Q: The target is a DUF1987 domain-containing protein from Bacteroidota.

Target sequence: MSDLKTSEKLVIEPTFTTPEIIFDPSNNRFFIGGNSYPENSLKFYSPVLAWLEQFVQRHTPRPEPLVLEVKLEYFNTSTAKVLLDLFRHFEALHEKGQPVQIRWVYLQEDTEMEDAGLDYQAAVKVPFELVPINDPEA

Starting minibinder: PTLAERYINSALTLEKIAKRYFPGEEEEIREILMSFLIEVAKVLKEHGEYSEESRKKLKKAHDELEKALMELKKRLESQ

A model of the two together, with the target as the first chain:
């Protein structure tokens, strides 16, 4: 048995330039939503990536799927690179035996977000579902 | 969609987001968007849609739009 310390959850409140982030292992909730064009992407995302690195290292796989929901209305080029690095951590969980899925949630008319989702789907080695929606607030 | 259309759609998304976060600032947000759209029109007129010059200038115009919205955020957060 491993002494599974209660993983501290990571909660970042949204601004109009930075996303809401909720990584809460105790409730099996992993979410990134809102908008991402931070002035300094490395500064904003470094603690997020550090949290994920620790989580992957300490996590004991469970049969319940771990589902990351990504619901971004806008993101810039620097965020695009960081998102790939972030997804690599979820791949590492999957390689340890944790069932993992990523859900890419986007407005159905947003063809650029759909294209980005297709690019990530082709690049990552975990199940990656494109989820078109009609209403951003639903 | 063309490259210019992609940047315009991106700018319209940013305008919608900014208006949602700062509804009292609609006029300044509109001015920021209009500056971007004017620059796009100028770039297309001077360089056409498919030139390397247009590609560079459209990206620069969009970067300036993001910077202007970031400066608005900074100003409002200091109040």
């Amino acid at each position: 048995m491993s002494d599974l310390k209660t993983s501290e959850k990571l909660v970042i409140e949204p601004t109009f330039t930075t996303p809401e982030i909720i990584f809460d292992p105790s409730n099996n909730r992993f979410f990134i939503g809102g908008n991402s064009y931070p002035e300094n992407s490395l500064k904003f995302y470094s603690p997020v990536l550090a949290w994920l690195e620790q989580f992957v290292q300490r996590h004991t796989p469970r049969p319940e799927p771990l589902v990351l929901e990504v619901k971004l209305e806008y993101f810039n080029t620097s965020t695009a690179k960081v998102l790939l690095d972030l997804f690599r951590h979820f791949e590492a969980l999957h390689e340890k035996g944790q069932p993992v899925q990523i859900r890419w949630v986007y407005l159905q008319e947003d063809t650029e977000m759909e294209d980005a989702g297709l690019d990530y789907q082709a690049a990552v080695k975990v199940p990656f579902e494109l989820v078109p929606i009609n209403d951003p607030e639903a | 969609p063309t490259l210019a259309e992609r940047y315009i759609n991106s700018a319209l998304t940013l305008e919608k987001i900014a208006k949602r976060y700062f509804p009292g600032e609609e006029e300044e947000i509109r001015e920021i968007l209009m500056s971007f759209l004017i620059e796009v029109a100028k770039v297309l007129k001077e360089h056409g849609e498919y030139s390397e010059e247009s590609r560079k200038k459209l990206k620069k115009a969009h970067d300036e739009l993001e910077k202007a919205l970031m400066e608005l955020k900074k100003r409002l957060e200091s109040q």

A: Every structure and binding outcome here comes from prediction, and nothing has been measured.

Q: What does the first trial, S10->Y, do?

A: Predicted binding is improved. The serine, in the binder's first helix, only grazes target Y74, while tyrosine lies against both Y74 and E112. Binder H62 also gains a hydrogen bond to target Y74. The larger ring probably fills space that serine leaves open, and this becomes the best design so far.

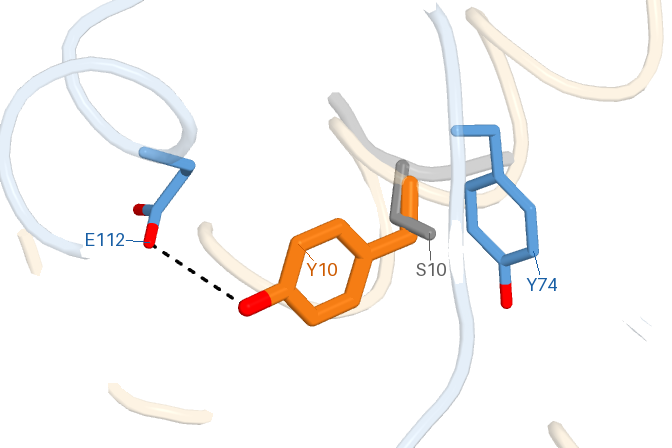
S10->Y beside target Y74 and E112, with the old side chain in gray, the new one in orange and target residues in blue. In every panel, a dashed line is a polar contact in that particular model; some don't hold up in repeat predictions, and the text doesn't count them.

Q: What about P1->A + I17->R?

A: Predicted binding is sharply reduced, with no reliable placement on the target. Binder P1 hardly reaches target E112, whereas I17, in the first helix, nestles against target F16, N35 and E73. A long, charged arginine in that spot is the likelier cause, but the pair cannot settle it. Both are dropped.

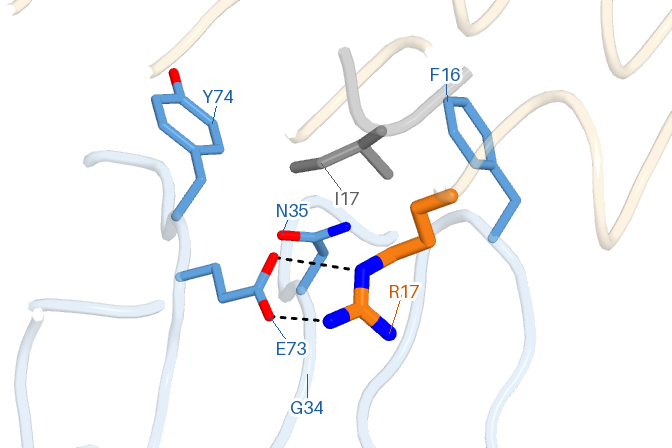
I17->R near target F16, N35, E73 and Y74.

Q: How does M70->K fare?

A: It is computed to be favorable and is kept. The methionine, in the binder's third helix, rests on target T17, P38 and E39. Lysine instead lies along target Y37 and hydrogen-bonds to its backbone. This suggests that the loop suits a long side chain tipped with a hydrogen-bond donor.

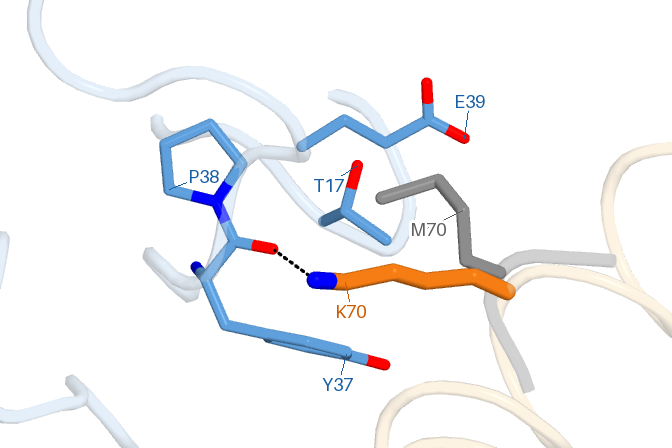
M70->K with target T17, Y37, P38 and E39.

Q: And R20->Y + K73->H?

A: The pair is computed to be strongly unfavorable, and the complex becomes uncertain. Binder R20, in the first helix, forms a salt bridge with target E73 that tyrosine cannot reproduce. Binder K73, in the third, leans on target F16, where a rigid histidine might fit poorly. Either could be responsible, and neither is kept.

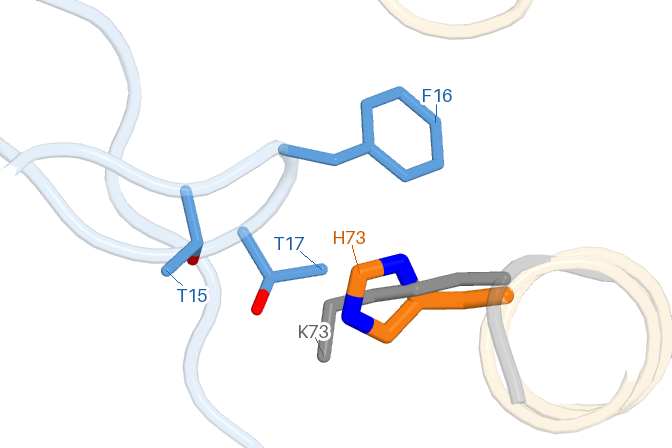
K73->H, overlaid on the earlier design's pose, near target T15, F16 and T17.

Q: What happens with H62->F?

A: Predicted binding is greatly reduced, leaving no dependable pose. From the binder's third helix, the histidine hydrogen-bonds to target Y74. Phenylalanine is also a flat ring but lacks nitrogen atoms, so the polar contact seems to matter. Histidine stays.

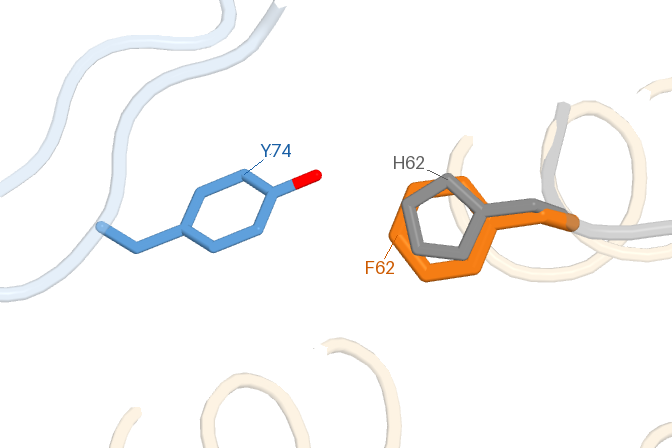
H62->F, overlaid on the earlier design's pose, beside target Y74.

Q: How about Y21->R?

A: This is computed to be highly unfavorable, and the binder cannot be placed with confidence. Its Y21, late in the first helix, covers target T15 and F16 and hydrogen-bonds to the T15 backbone. Arginine can donate hydrogen bonds too, but probably cannot match the ring's shape and nonpolar surface. Tyrosine remains.

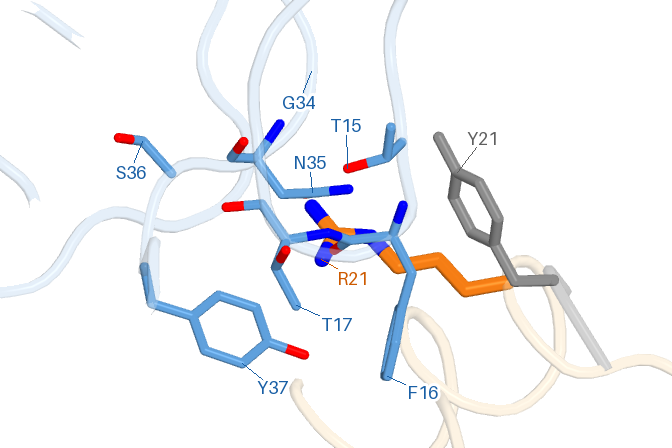
Y21->R, overlaid on the earlier design's pose, near target T15, F16, T17 and N35.

Q: What does I17->V give?

A: A large reduction in predicted binding, again without a trustworthy pose. Valine is only one carbon smaller, but that may loosen the fit against target F16, N35 and E73. Together with the earlier arginine pair, this suggests a site particular about size and shape. The binder keeps isoleucine.

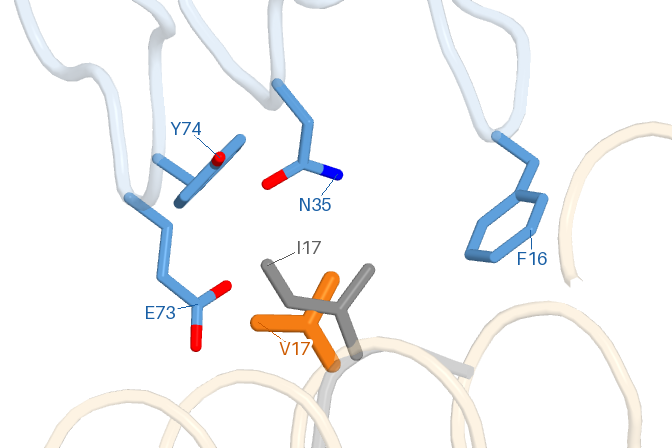
I17->V, overlaid on the earlier design's pose, with target F16, N35, E73 and Y74.

Q: And K16->R?

A: Predicted binding is essentially unchanged. Either residue reaches from the binder's first helix to form a salt bridge with target E73, so the two positive side chains appear interchangeable. The best design so far retains lysine.

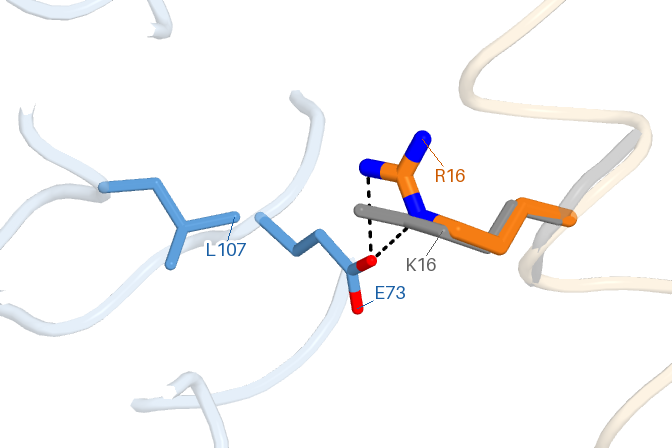
K16->R near target E73 and L107.

Q: What comes of Y21->M + E66->H?

A: Predicted binding is severely reduced, and no clear pose emerges. Methionine cannot supply the ring or the hydrogen bond that binder Y21 offers target T15. Binder E66, in the third helix, lies against target Y37 and hydrogen-bonds to Y74, an arrangement histidine may not copy. Their separate effects are unknown, and both are discarded.

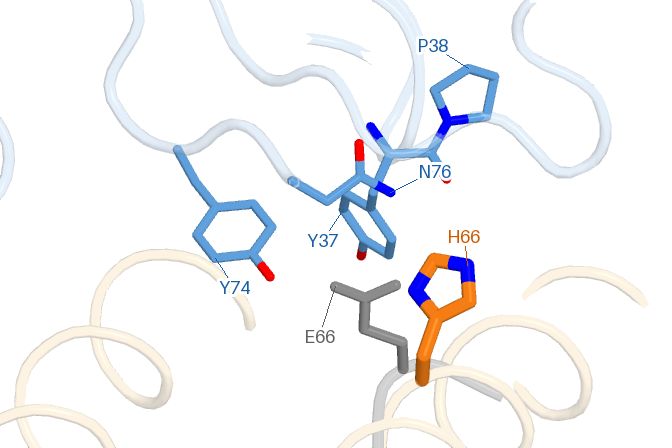
E66->H, overlaid on the earlier design's pose, near target Y37, Y74 and N76.

Q: How does L69->Y turn out?

A: It is computed to be about neutral. Leucine and tyrosine both meet target F16 from the binder's third helix, so there seems to be room for a ring. Binder K70 loses its hydrogen bond to the target Y37 backbone, which might offset any benefit. Leucine stays.

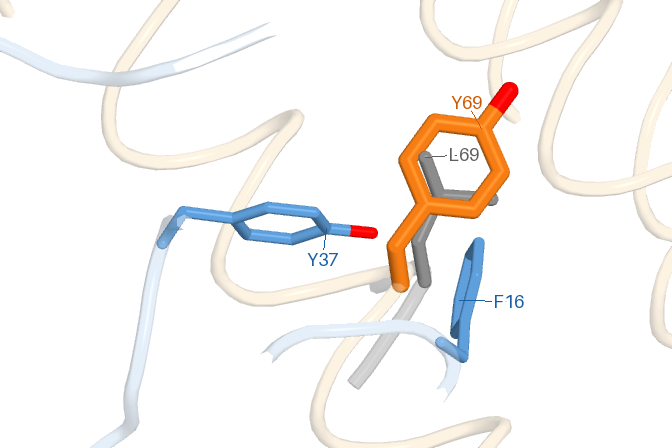
L69->Y beside target F16 and Y37.

Q: What about E66->D?

A: It is computed to be very unfavorable, with the binder's position left in doubt. Aspartate keeps the negative charge but is one carbon shorter. It may be unable to lie along target Y37 and still reach Y74, so charge alone appears insufficient. Glutamate is retained.

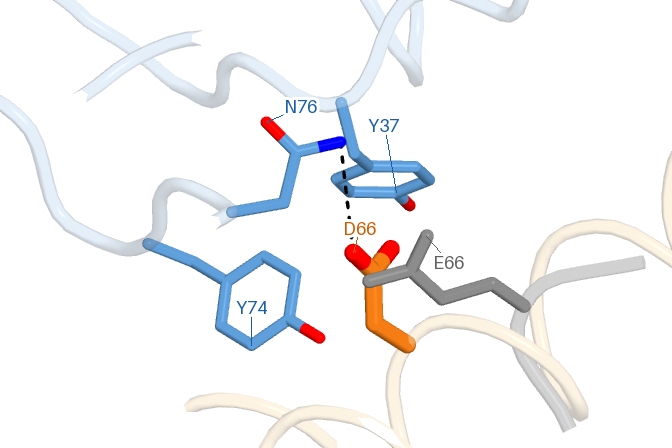
E66->D with target Y37, Y74 and N76.

Q: And E66->L + K74->R?

A: Predicted binding is heavily reduced, and the pose is unreliable. Leucine cannot make binder E66's hydrogen bond to target Y74. Binder K74, in the third helix, forms a salt bridge with target E39, which arginine could in principle preserve. That casts suspicion on the leucine without isolating it. Neither is carried forward.

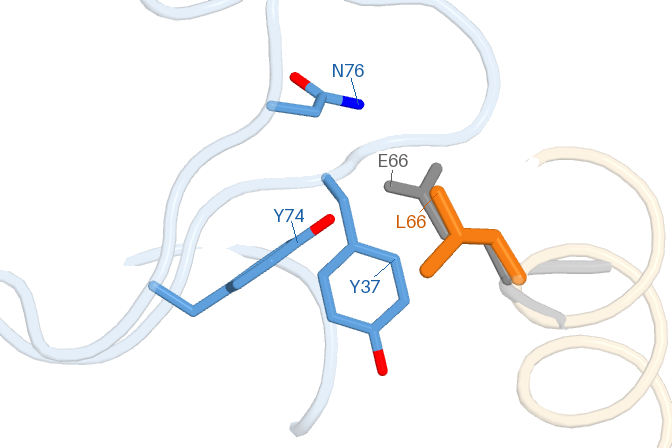
E66->L, overlaid on the earlier design's pose, near target Y37, Y74 and N76.

Q: What is the result of K19->L + K73->N?

A: Predicted binding is improved, and both enter the best design so far. Binder position 19, in the first helix, has no lasting contact with the target as either residue. At binder position 73, the shorter, neutral asparagine touches target F16 just as lysine does. The contacts do not explain the gain, and this trial cannot divide the credit.

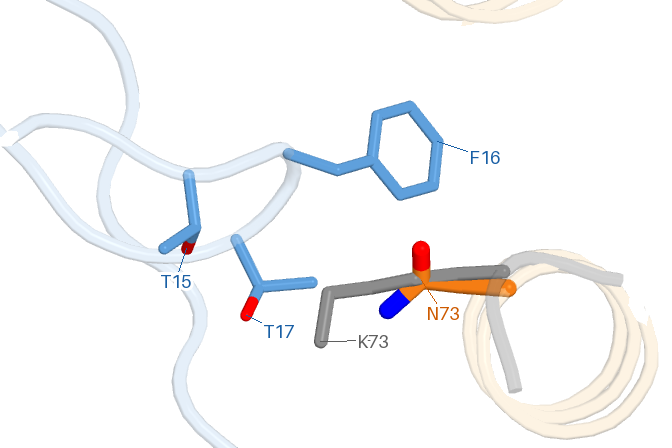
K73->N near target T15, F16 and T17.

Q: What does N9->Y do?

A: It is computed to be strongly unfavorable. The asparagine, in the binder's first helix, rests against target E112, but tyrosine finds no steady partner and the binder shifts. Binder R6 loses a salt bridge to target D115, and binder K70 loses both its hydrogen bond to the target Y37 backbone and its contact with E39. The ring may be too bulky for the original arrangement, and asparagine stays.

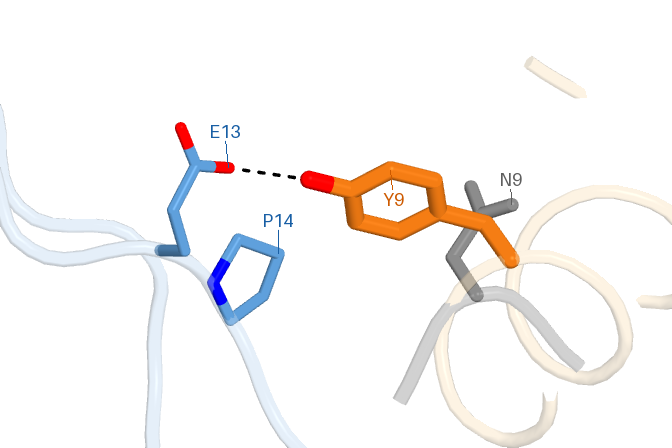
N9->Y near target E13 and P14, with the old binder overlaid on the new pose.

Q: How about M34->D + K70->R?

A: The pair is computed to be favorable, and both are kept. Binder position 34, in the second helix, makes no consistent target contact before or after. Arginine at 70 preserves lysine's hydrogen bond to the target Y37 backbone and its contacts with Y37 and E39. Binder E66 newly touches target N76, which may help, though neither substitution can be credited alone.

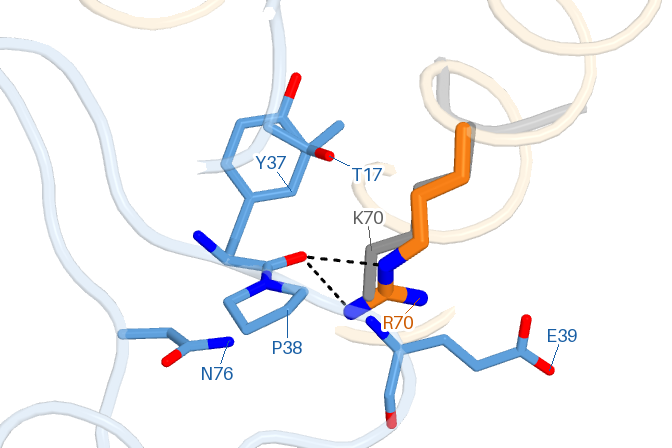
K70->R with target Y37, P38, E39 and N76.

Q: And E66->K?

A: Predicted binding is reduced by a wide margin. Binder E66 now hydrogen-bonds to target Y74 and N76. Lysine still touches target Y37 and Y74 but makes neither bond, and binder T13 loses contact with target E73. Every variant here is consistent with a need for a hydrogen-bond acceptor of glutamate's reach, so E66 remains.

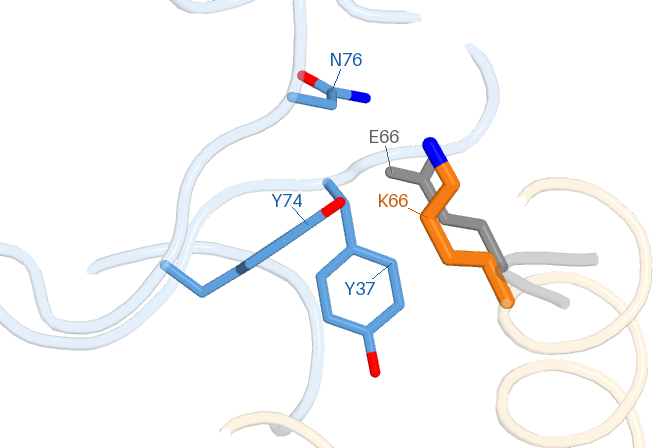
E66->K beside target Y37, Y74 and N76.

Q: What happens with N73->K?

A: The reversal is computed to be unfavorable, so the binder keeps asparagine. Lysine touches target T17 as well as F16, yet the extra contact brings no advantage. The contacts leave the reason unclear, but the result suggests that asparagine contributed to the earlier gain from K19->L + K73->N.

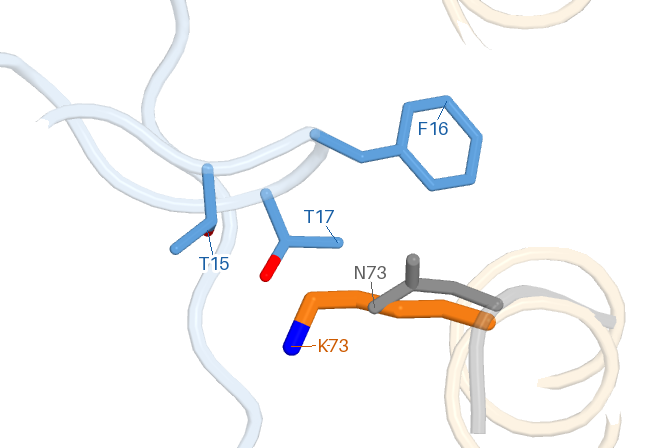
N73->K near target T15, F16 and T17.

Q: What about P1->N?

A: Predicted binding is more or less unchanged. At the binder's N-terminus, proline only brushes target E112, while asparagine hydrogen-bonds to it. A bond at an exposed, probably mobile chain end may add little, since water competes for it. Proline stays.

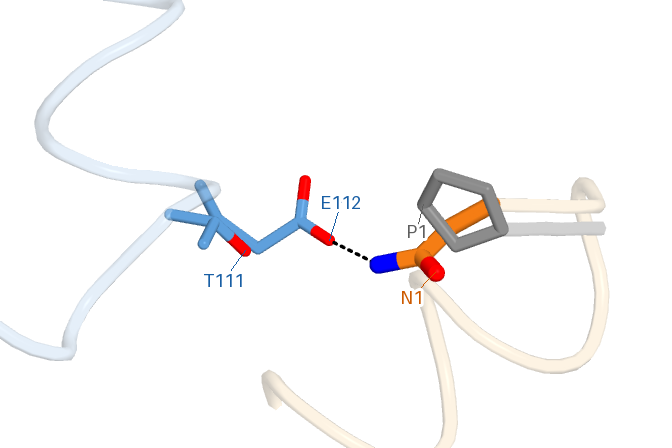
P1->N near target T111 and E112.

Q: Which design is best overall?

A: The one carrying S10->Y + K19->L + M34->D + M70->R + K73->N. Its predicted binding is greatly improved over the start, and its interface is modelled with confidence.

Final sequence: PTLAERYINYALTLEKIALRYFPGEEEEIREILDSFLIEVAKVLKEHGEYSEESRKKLKKAHDELEKALRELNKRLESQ

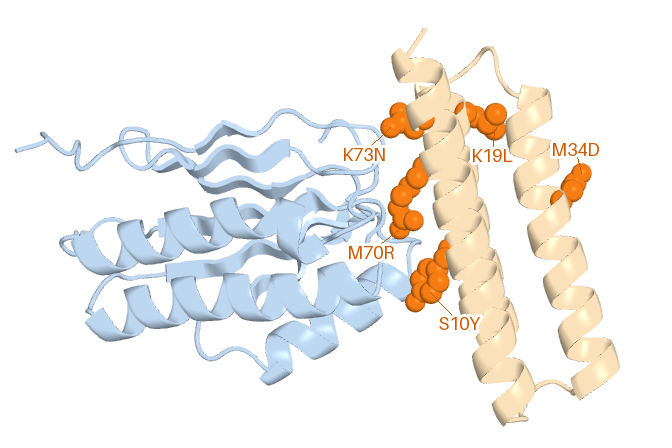
The final complex, with the target in pale blue, the binder in pale orange and side chains that differ from the start as orange spheres.

Q: What does this target want from a binder?

A: The predictions favor two helices laid against the target's loops, with close packing around its aromatic residues. Target F16 is surrounded by binder I17, A18, Y21, F22, L69 and N73. Isoleucine is preferred at 17, tyrosine at 21 and asparagine over lysine at 73, while 69 accepts leucine or tyrosine.

Around target Y37 and Y74, they favor binder Y10 for packing, alongside L14, and precisely placed polar groups: histidine at 62, glutamate at 66 reaching target Y74 and N76, and lysine or arginine at 70 meeting the Y37 backbone. Positive binder residues pair with target acids, R6 with E112, R20 with E73 and K74 with E39, though the trials do not isolate the value of these bridges.

The predictions argue against shortening binder I17 or E66, reversing the charge at 66, removing the polar atoms at 62, replacing the ring at 21 with arginine, or putting a bulky ring at 9.